# Shaping a minibinder against a Paenibacillus protein

Our target is a putative glycolipid-binding domain-containing protein from Paenibacillus, possibly just one domain of it.

Target sequence: MKRTAVWENNRTYGSELLEVTLSGTSLRAQSTLITLEDAVPLKIEYQLEAADGWMKRVHLEIPALNRSLYLESTPDHRWLDSDGEEALELAGAIEVDISCTPFTNSLPIRRIEWRLNRPEVCQMVYIKVPELTLHKVEQVYTLIEENNDCRSFEYSSPTYRATLEVDSDGLVKDYPGLFTRKY

We begin with this 90-residue helical minibinder: SSELLDSVAYAQFELRYAAAMIYRVIDDAGGLNEEAEELIEDLEAGLEDHREEFEELAEEESEEIREEGQRNFDFMVSIVRALIADLRSQ

The two are predicted to dock like this:
């Protein structure tokens, strides 16, 4: 199934156009963002491919800064760069969390079989944009409300907590204070 | 940022993280067992440790920050107590 989503950034000028193909727990996504970073316009492009609980391909480009990032993981959750070298500090992380988009929040949401009010630990590779630096992080998600059209999750990290709402496909509808879906 | 408010945010993360891990122990074992019961006791002790830390840090804060911290702390306590009750019912 194919979906298109548009998000606006609520803190700075920025918009994202995402195109994603969803097939069970597998997905293939392509996205373009236009942002102003310290009054500098940036075009950010990324592609993600996930298969049955692991990231086959993660690619980001920021041409104006001559920056790019390539990662892939294995079914046993090792992480490799474009040279095939293993980033040992990332071992065990399952998905990526890209700082400039709410889309990557959908990755653990679509993978995990949720039980109401039962928290789940997610190990992620955090990708800070526009620097493209990497850190392994732990996050806690809890399904706190579910109805016919949407689910609400509580997201928690050591320094931050938020409630986010996703649609029936697990795509973010509202991320208060950060992102709003426009399409 | 306030050290009190940061401490409550960290407590909320840490105690929910611990609860999530106890649920995994229960799921892997096919039910509540002695290991899970010990971990639930540790979770309850951790909640008390955070209460002591909260009270200590709150002594140094303005009334406005103490009131916000107290609301955040009370909310965390209510959630963690509900998790403990659910864990013990497994």
């Amino acid at each position: 199934m194919k979906r298109t989503a548009v998000w606006e950034n609520n803190r700075t000028y920025g918009s994202e156009l995402l195109e994603v193909t969803l097939s069970g727990t597998s997905l293939r996504a392509q996205s373009t963002l236009i942002t102003l970073e310290d009054a500098v316009p940036l075009k950010i492009e990324y592609q993600l491919e996930a298969a049955d609980g692991w990231m086959k391909r993660v690619h980001l480009e920021i041409p104006a800064l001559n920056r790019s990032l390539y990662l892939e993981s294995t079914p046993d959750h090792r992480w490799l760069d474009s040279d095939g070298e293993e980033a040992l500090e990332l071992a065990g992380a399952i998905e990526v969390d890209i700082s400039c988009t709410p889309f990557t929040n959908s990755l653990p949401i679509r993978r995990i079989e949720w039980r109401l009010n039962r928290p789940e630990v997610c190990q992620m590779v955090y990708i800070k944009v526009p620097e493209l630096t990497l850190h392994k992080v732990e996050q806690v998600y809890t399904l706190i409300e579910e109805n016919n059209d949407c689910r609400s999750f509580e997201y928690s990290s050591p320094t931050y907590r938020a409630t986010l709402e996703v649609d029936s496909d697990g795509l973010v509808k509202d991320y208060p204070g950060l992102f709003t879906r426009k399409y | 940022s306030s050290e009190l408010l940061d401490s409550v945010a960290y407590a909320q993360f840490e105690l929910r993280y611990a609860a999530a891990m106890i649920y995994r122990v229960i799921d892997d074992a096919g039910g509540l067992n002695e290991e899970a019961e010990e971990l639930i006791e540790d979770l309850e002790a951790g909640l008390e440790d955070h209460r002591e830390e909260f009270e200590e840090l709150a002594e140094e804060e303005s009334e406005e920050i103490r009131e916000e911290g107290q609301r955040n702390f009370d909310f965390m306590v209510s959630i963690v107590r509900a998790l403990i009750a659910d864990l013990r019912s497994q």

It lies with its first helix across the target's strands and neighbouring loops. Near one end, binder Y10 and F13 meet target P158, and F13 also covers E138, V140 and S157. In the middle, binder R16 pairs with target E154, and Y17 hydrogen-bonds to E138. Further along, binder A20, Y23 and the third helix's L83 gather around target P119, while D27 forms salt bridges with the target's R115 and R118.

Every structure and verdict here comes from computation, with no affinity measured. In each round we alter the working design, our best so far, and compare the variant with it.

## 1. A20V

We start with A20V, which ranks far worse. The binder's alanine sits against target P119 and E120. Valine keeps those neighbours and adds V121, but binder D27 loses its salt bridge to target R115, and Q90 its hydrogen bond to R118. The branched side chain probably needs more room than this spot offers.

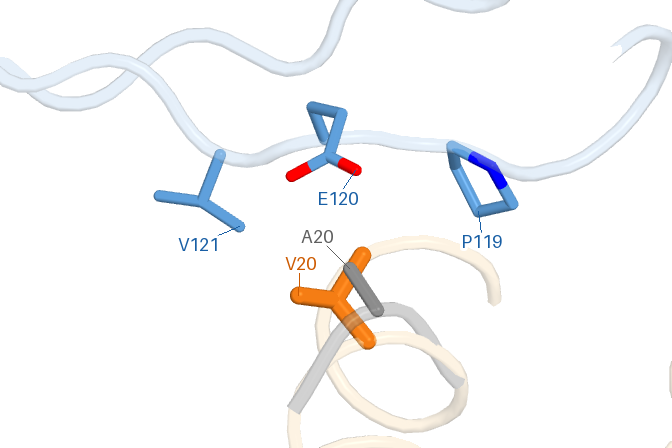
A20V beside target P119, E120 and V121, with the old side chain gray, the new one orange and the target's residues blue. These views use one predicted model apiece and draw its polar contacts as dashes; some don't hold up in repeat predictions, and the text doesn't count them.

## 2. F13M

F13M gives a much poorer predicted binder. Phenylalanine spans target E138, V140, S157 and P158. With methionine, the model finds no convincing placement for the binder, so we have no new contacts to read. Both residues are hydrophobic, which suggests that the ring's broad, rigid shape matters.

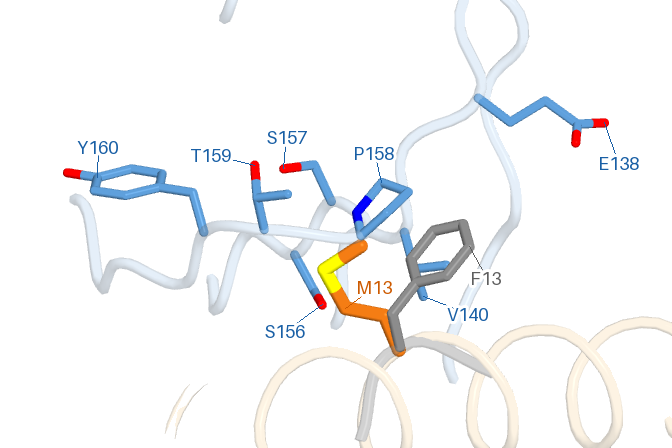
F13M laid onto the earlier design's pose, near target E138, V140 and S156 through Y160.

## 3. Y17N

With Y17N, the design ranks worse. Tyrosine lies against target V121, E138 and V140 and hydrogen-bonds to E138. Asparagine keeps that bond and still touches V140, but no longer reaches V121, which binder A20 now meets. A short, neutral side chain seems to offer too little here, even with the hydrogen bond intact.

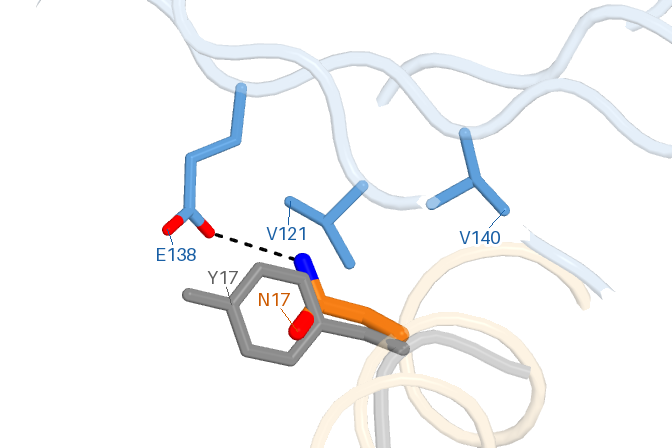
Y17N with target V121, E138 and V140.

## 4. A20N

Next comes A20N, and it ranks far worse. Where alanine fits against target P119 and E120, asparagine leaves the binding arrangement uncertain. Valine is nonpolar and asparagine polar, so their shared problem is probably size.

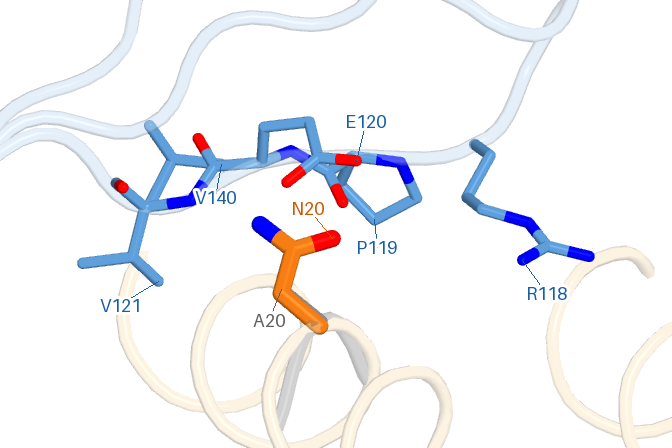
A20N superimposed on the earlier design's pose, with target R118 through V121 and V140.

## 5. F13R and L83F

Together, F13R and L83F make a far poorer predicted binder. No reliable complex emerges to compare with the old contacts, F13 between target V140 and P158, and L83 on target P119. Putting a charge in place of the ring is a plausible cause, but the added bulk at binder position 83 could also contribute.

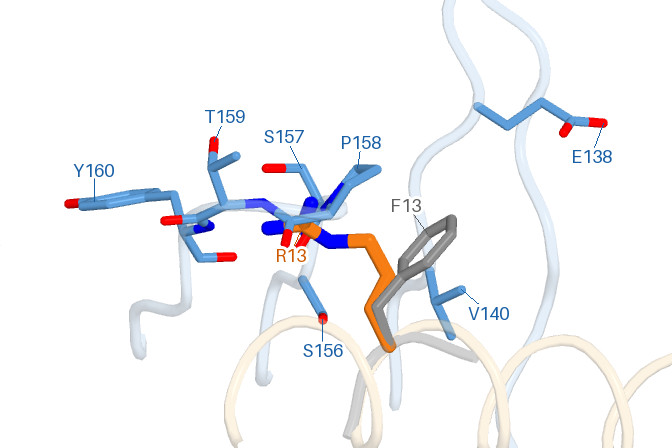
F13R placed on the earlier design's pose, among target E138, V140 and S156 through Y160.

## 6. Y17K and E37R

The pairing of Y17K and E37R ranks better. Lysine gives up tyrosine's contact with target V140 but still reaches V121, and it replaces the hydrogen bond to E138 with a salt bridge. A long carbon chain with a positive tip suits a valine beside a glutamate. Binder position 37, on the second helix, has no lasting contact with the target before or after. This round alone cannot divide the credit, and both changes enter the working design.

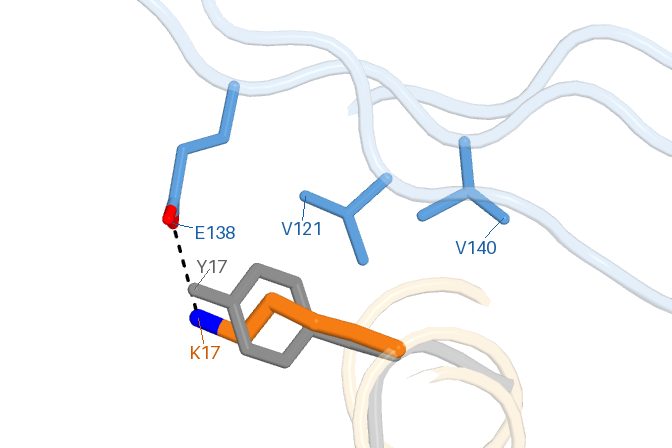
Y17K alongside target V121, E138 and V140.

## 7. A20L and D27E

Combining A20L with D27E ranks far worse. Previously, A20 nestles against target P119 and E120, and D27 pairs with target R115 and R118. Now the binder cannot be placed with confidence. Crowding by leucine would fit the other results at position 20, though we cannot separate it from the longer reach of glutamate.

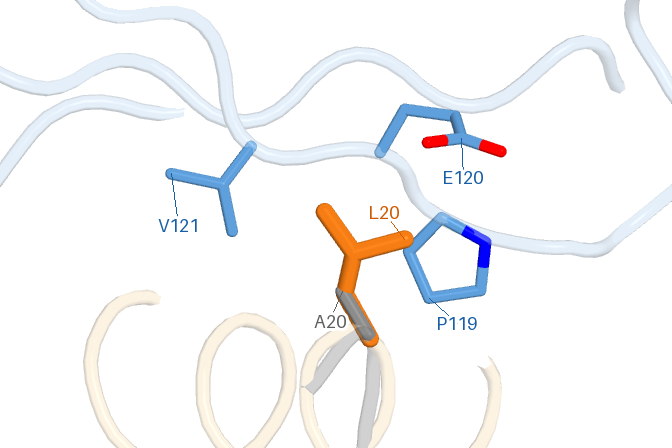
A20L overlaid on the earlier design's pose, next to target P119, E120 and V121.

## 8. D27N

D27N yields a poorer predicted binder. Asparagine is about the size of aspartate but uncharged, and the salt bridges to target R115 and R118 disappear with nothing steady in their place. Binder R24 picks up a hydrogen bond to the backbone of target V121, while A9 and Y10 lose contacts with the target's T159 and P158. The negative charge appears to anchor this end of the helix.

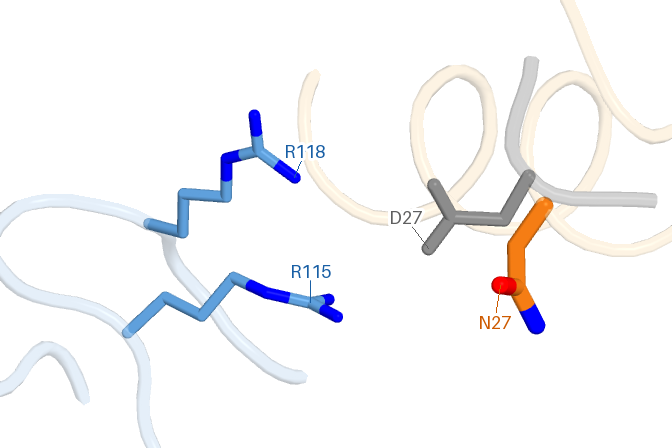
D27N facing target R115 and R118.

## 9. K17Y

Now K17Y restores the tyrosine, and the result ranks worse. The ring regains target V140, but the salt bridge to E138 reverts to a hydrogen bond, and binder D27 loses target R115. Because binder R37 stays in place, this comparison isolates lysine's advantage, which plausibly comes from its charge. Whether R37 helps remains unknown.

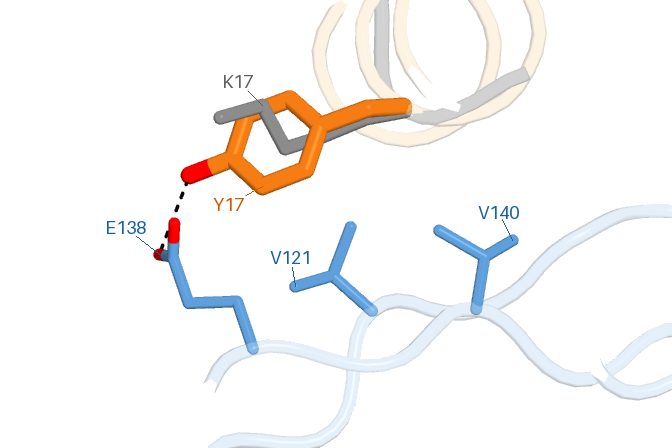
K17Y with target V121, E138 and V140.

## 10. R16F

R16F produces a better predicted binder. Arginine's salt bridge with target E154 goes, and phenylalanine settles against target V140. Meanwhile binder Q12 takes up E154 with a hydrogen bond and A9 reaches target Y160, although D27 lets go of target R115. Covering the valine while a neighbour satisfies the glutamate seems a worthwhile exchange. We carry F16 forward.

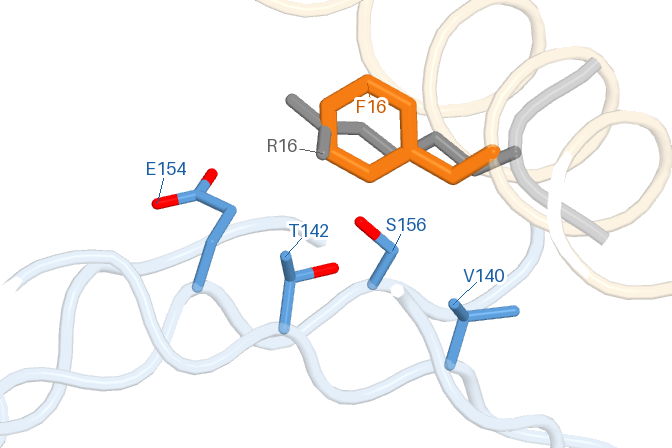
R16F amid target V140, T142, E154 and S156.

## 11. Q12Y

When we try Q12Y, the design ranks worse. In the working design, glutamine hydrogen-bonds to target E154, S156 and R161. Tyrosine still leans on E154 and R161 but makes none of those bonds. The glutamine amide can both donate and accept hydrogen bonds, which probably suits this mixed polar patch.

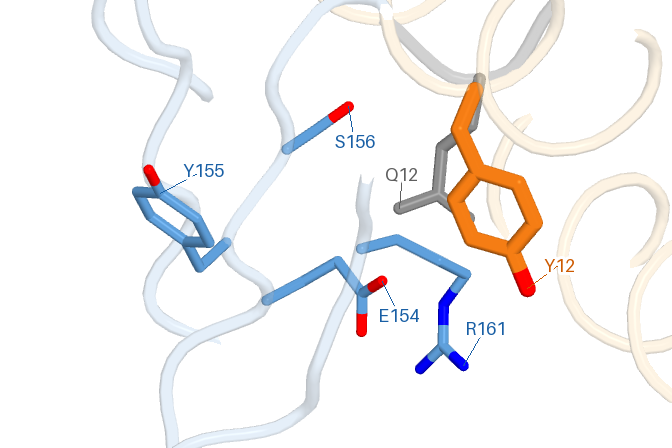
Q12Y beside target E154, Y155, S156 and R161.

## 12. Y10W

Y10W leaves the ranking about the same. Either ring rests on target P158, and the larger one finds no additional partner. Binder F13 loses touch with target Q139, and F16 with V140, at no clear overall cost. The working design keeps its tyrosine.

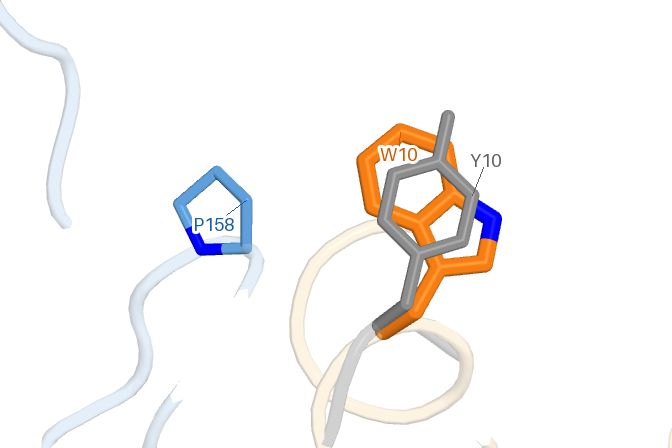
Y10W against target P158.

## 13. F16Q and F75N

F16Q and F75N, made together, give a poorer predicted binder. Glutamine at position 16 hydrogen-bonds to target E154 but leaves V140. On the binder's third helix, F75 covers target I144 and E154, whereas asparagine makes no persistent contact. Lost hydrophobic coverage is a likely explanation, but we cannot say which ring matters more.

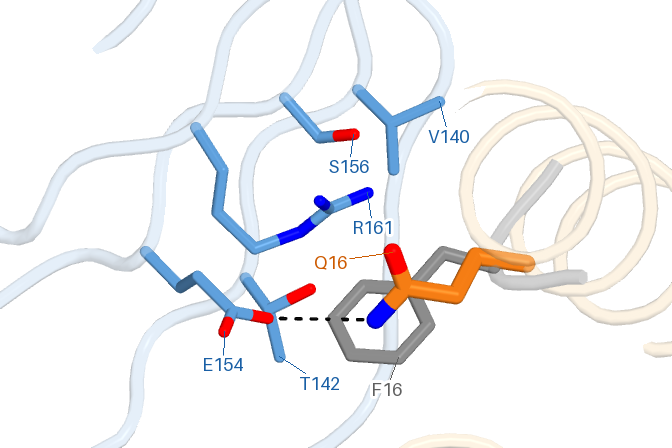
F16Q with target V140, T142, E154, S156 and R161.

## 14. F13N

The F13N variant ranks far worse. Asparagine stays near target S156, S157 and P158, and even hydrogen-bonds to S156, a bond that binder Q12 loses. However, it abandons target E138, Q139 and V140. As the methionine result also suggests, this position seems to need a ring wide enough to bridge the patch.

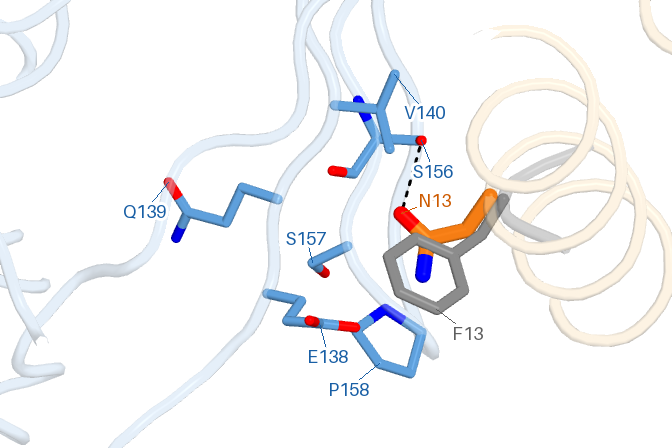
F13N between target E138 through V140 and S156 through P158.

## 15. Q12W

With Q12W we get a poorer predicted binder. Like tyrosine, tryptophan touches target E154 and R161 while forfeiting glutamine's hydrogen bonds to them and to S156. Nearby, binder F16 trades target V140 for T142. Aromatic bulk again appears a poor substitute for well-placed polar groups.

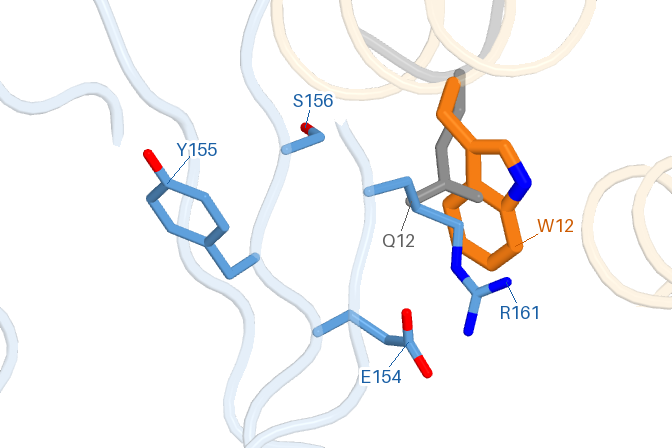
Q12W near target E154, Y155, S156 and R161.

## 16. L83Q

L83Q ranks better. Leucine contacts only target P119. Glutamine preserves that contact, extends to target N117 and hydrogen-bonds to its backbone, something leucine's side chain cannot do. Binder F16 also gains target T142, and I79 gains I144. The new bond may help seat the third helix, and Q83 joins the working design.

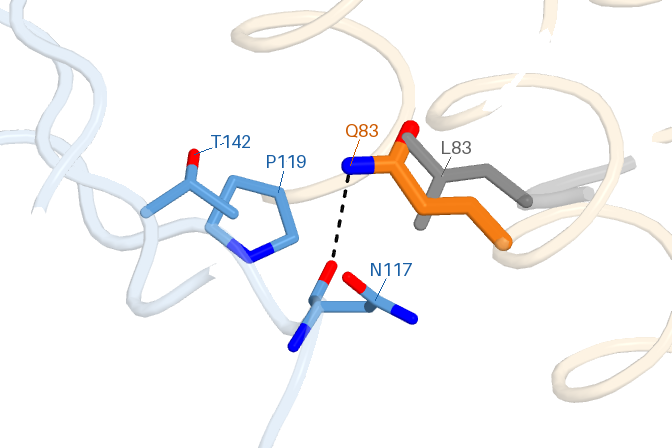
L83Q with target N117, P119 and T142.

## What this target wants

Our best design carries R16F, Y17K, E37R and L83Q. It ranks far better than the start, and its interface is predicted with confidence.

Final sequence: SSELLDSVAYAQFELFKAAAMIYRVIDDAGGLNEEARELIEDLEAGLEDHREEFEELAEEESEEIREEGQRNFDFMVSIVRAQIADLRSQ

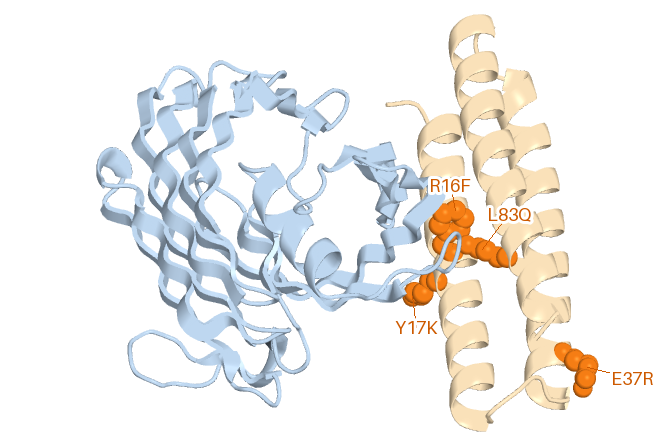
The whole final complex, with the target pale blue, the binder pale orange and the side chains that differ from the start as orange spheres.

The predictions favor an aromatic core on the binder's first helix: F13 spanning target V140 and P158, with F16 beside it over V140 and T142. Binder position 10 accepts tyrosine or tryptophan against target P158. From the third helix, F75 and I79 cover target I144, though neither is tested alone.

Around that core, they favor polar side chains with definite partners. Binder Q12 bonds to target E154, S156 and R161. Binder position 17 prefers lysine opposite target E138, and position 27 prefers aspartate by target R118. Glutamine at binder position 83 reaches the backbone of target N117.

Finally, they favor keeping alanine at binder position 20, tight against target P119. The changes to avoid are enlarging that alanine, removing the ring at 13, putting a large ring at 12 and neutralizing the charge at 27.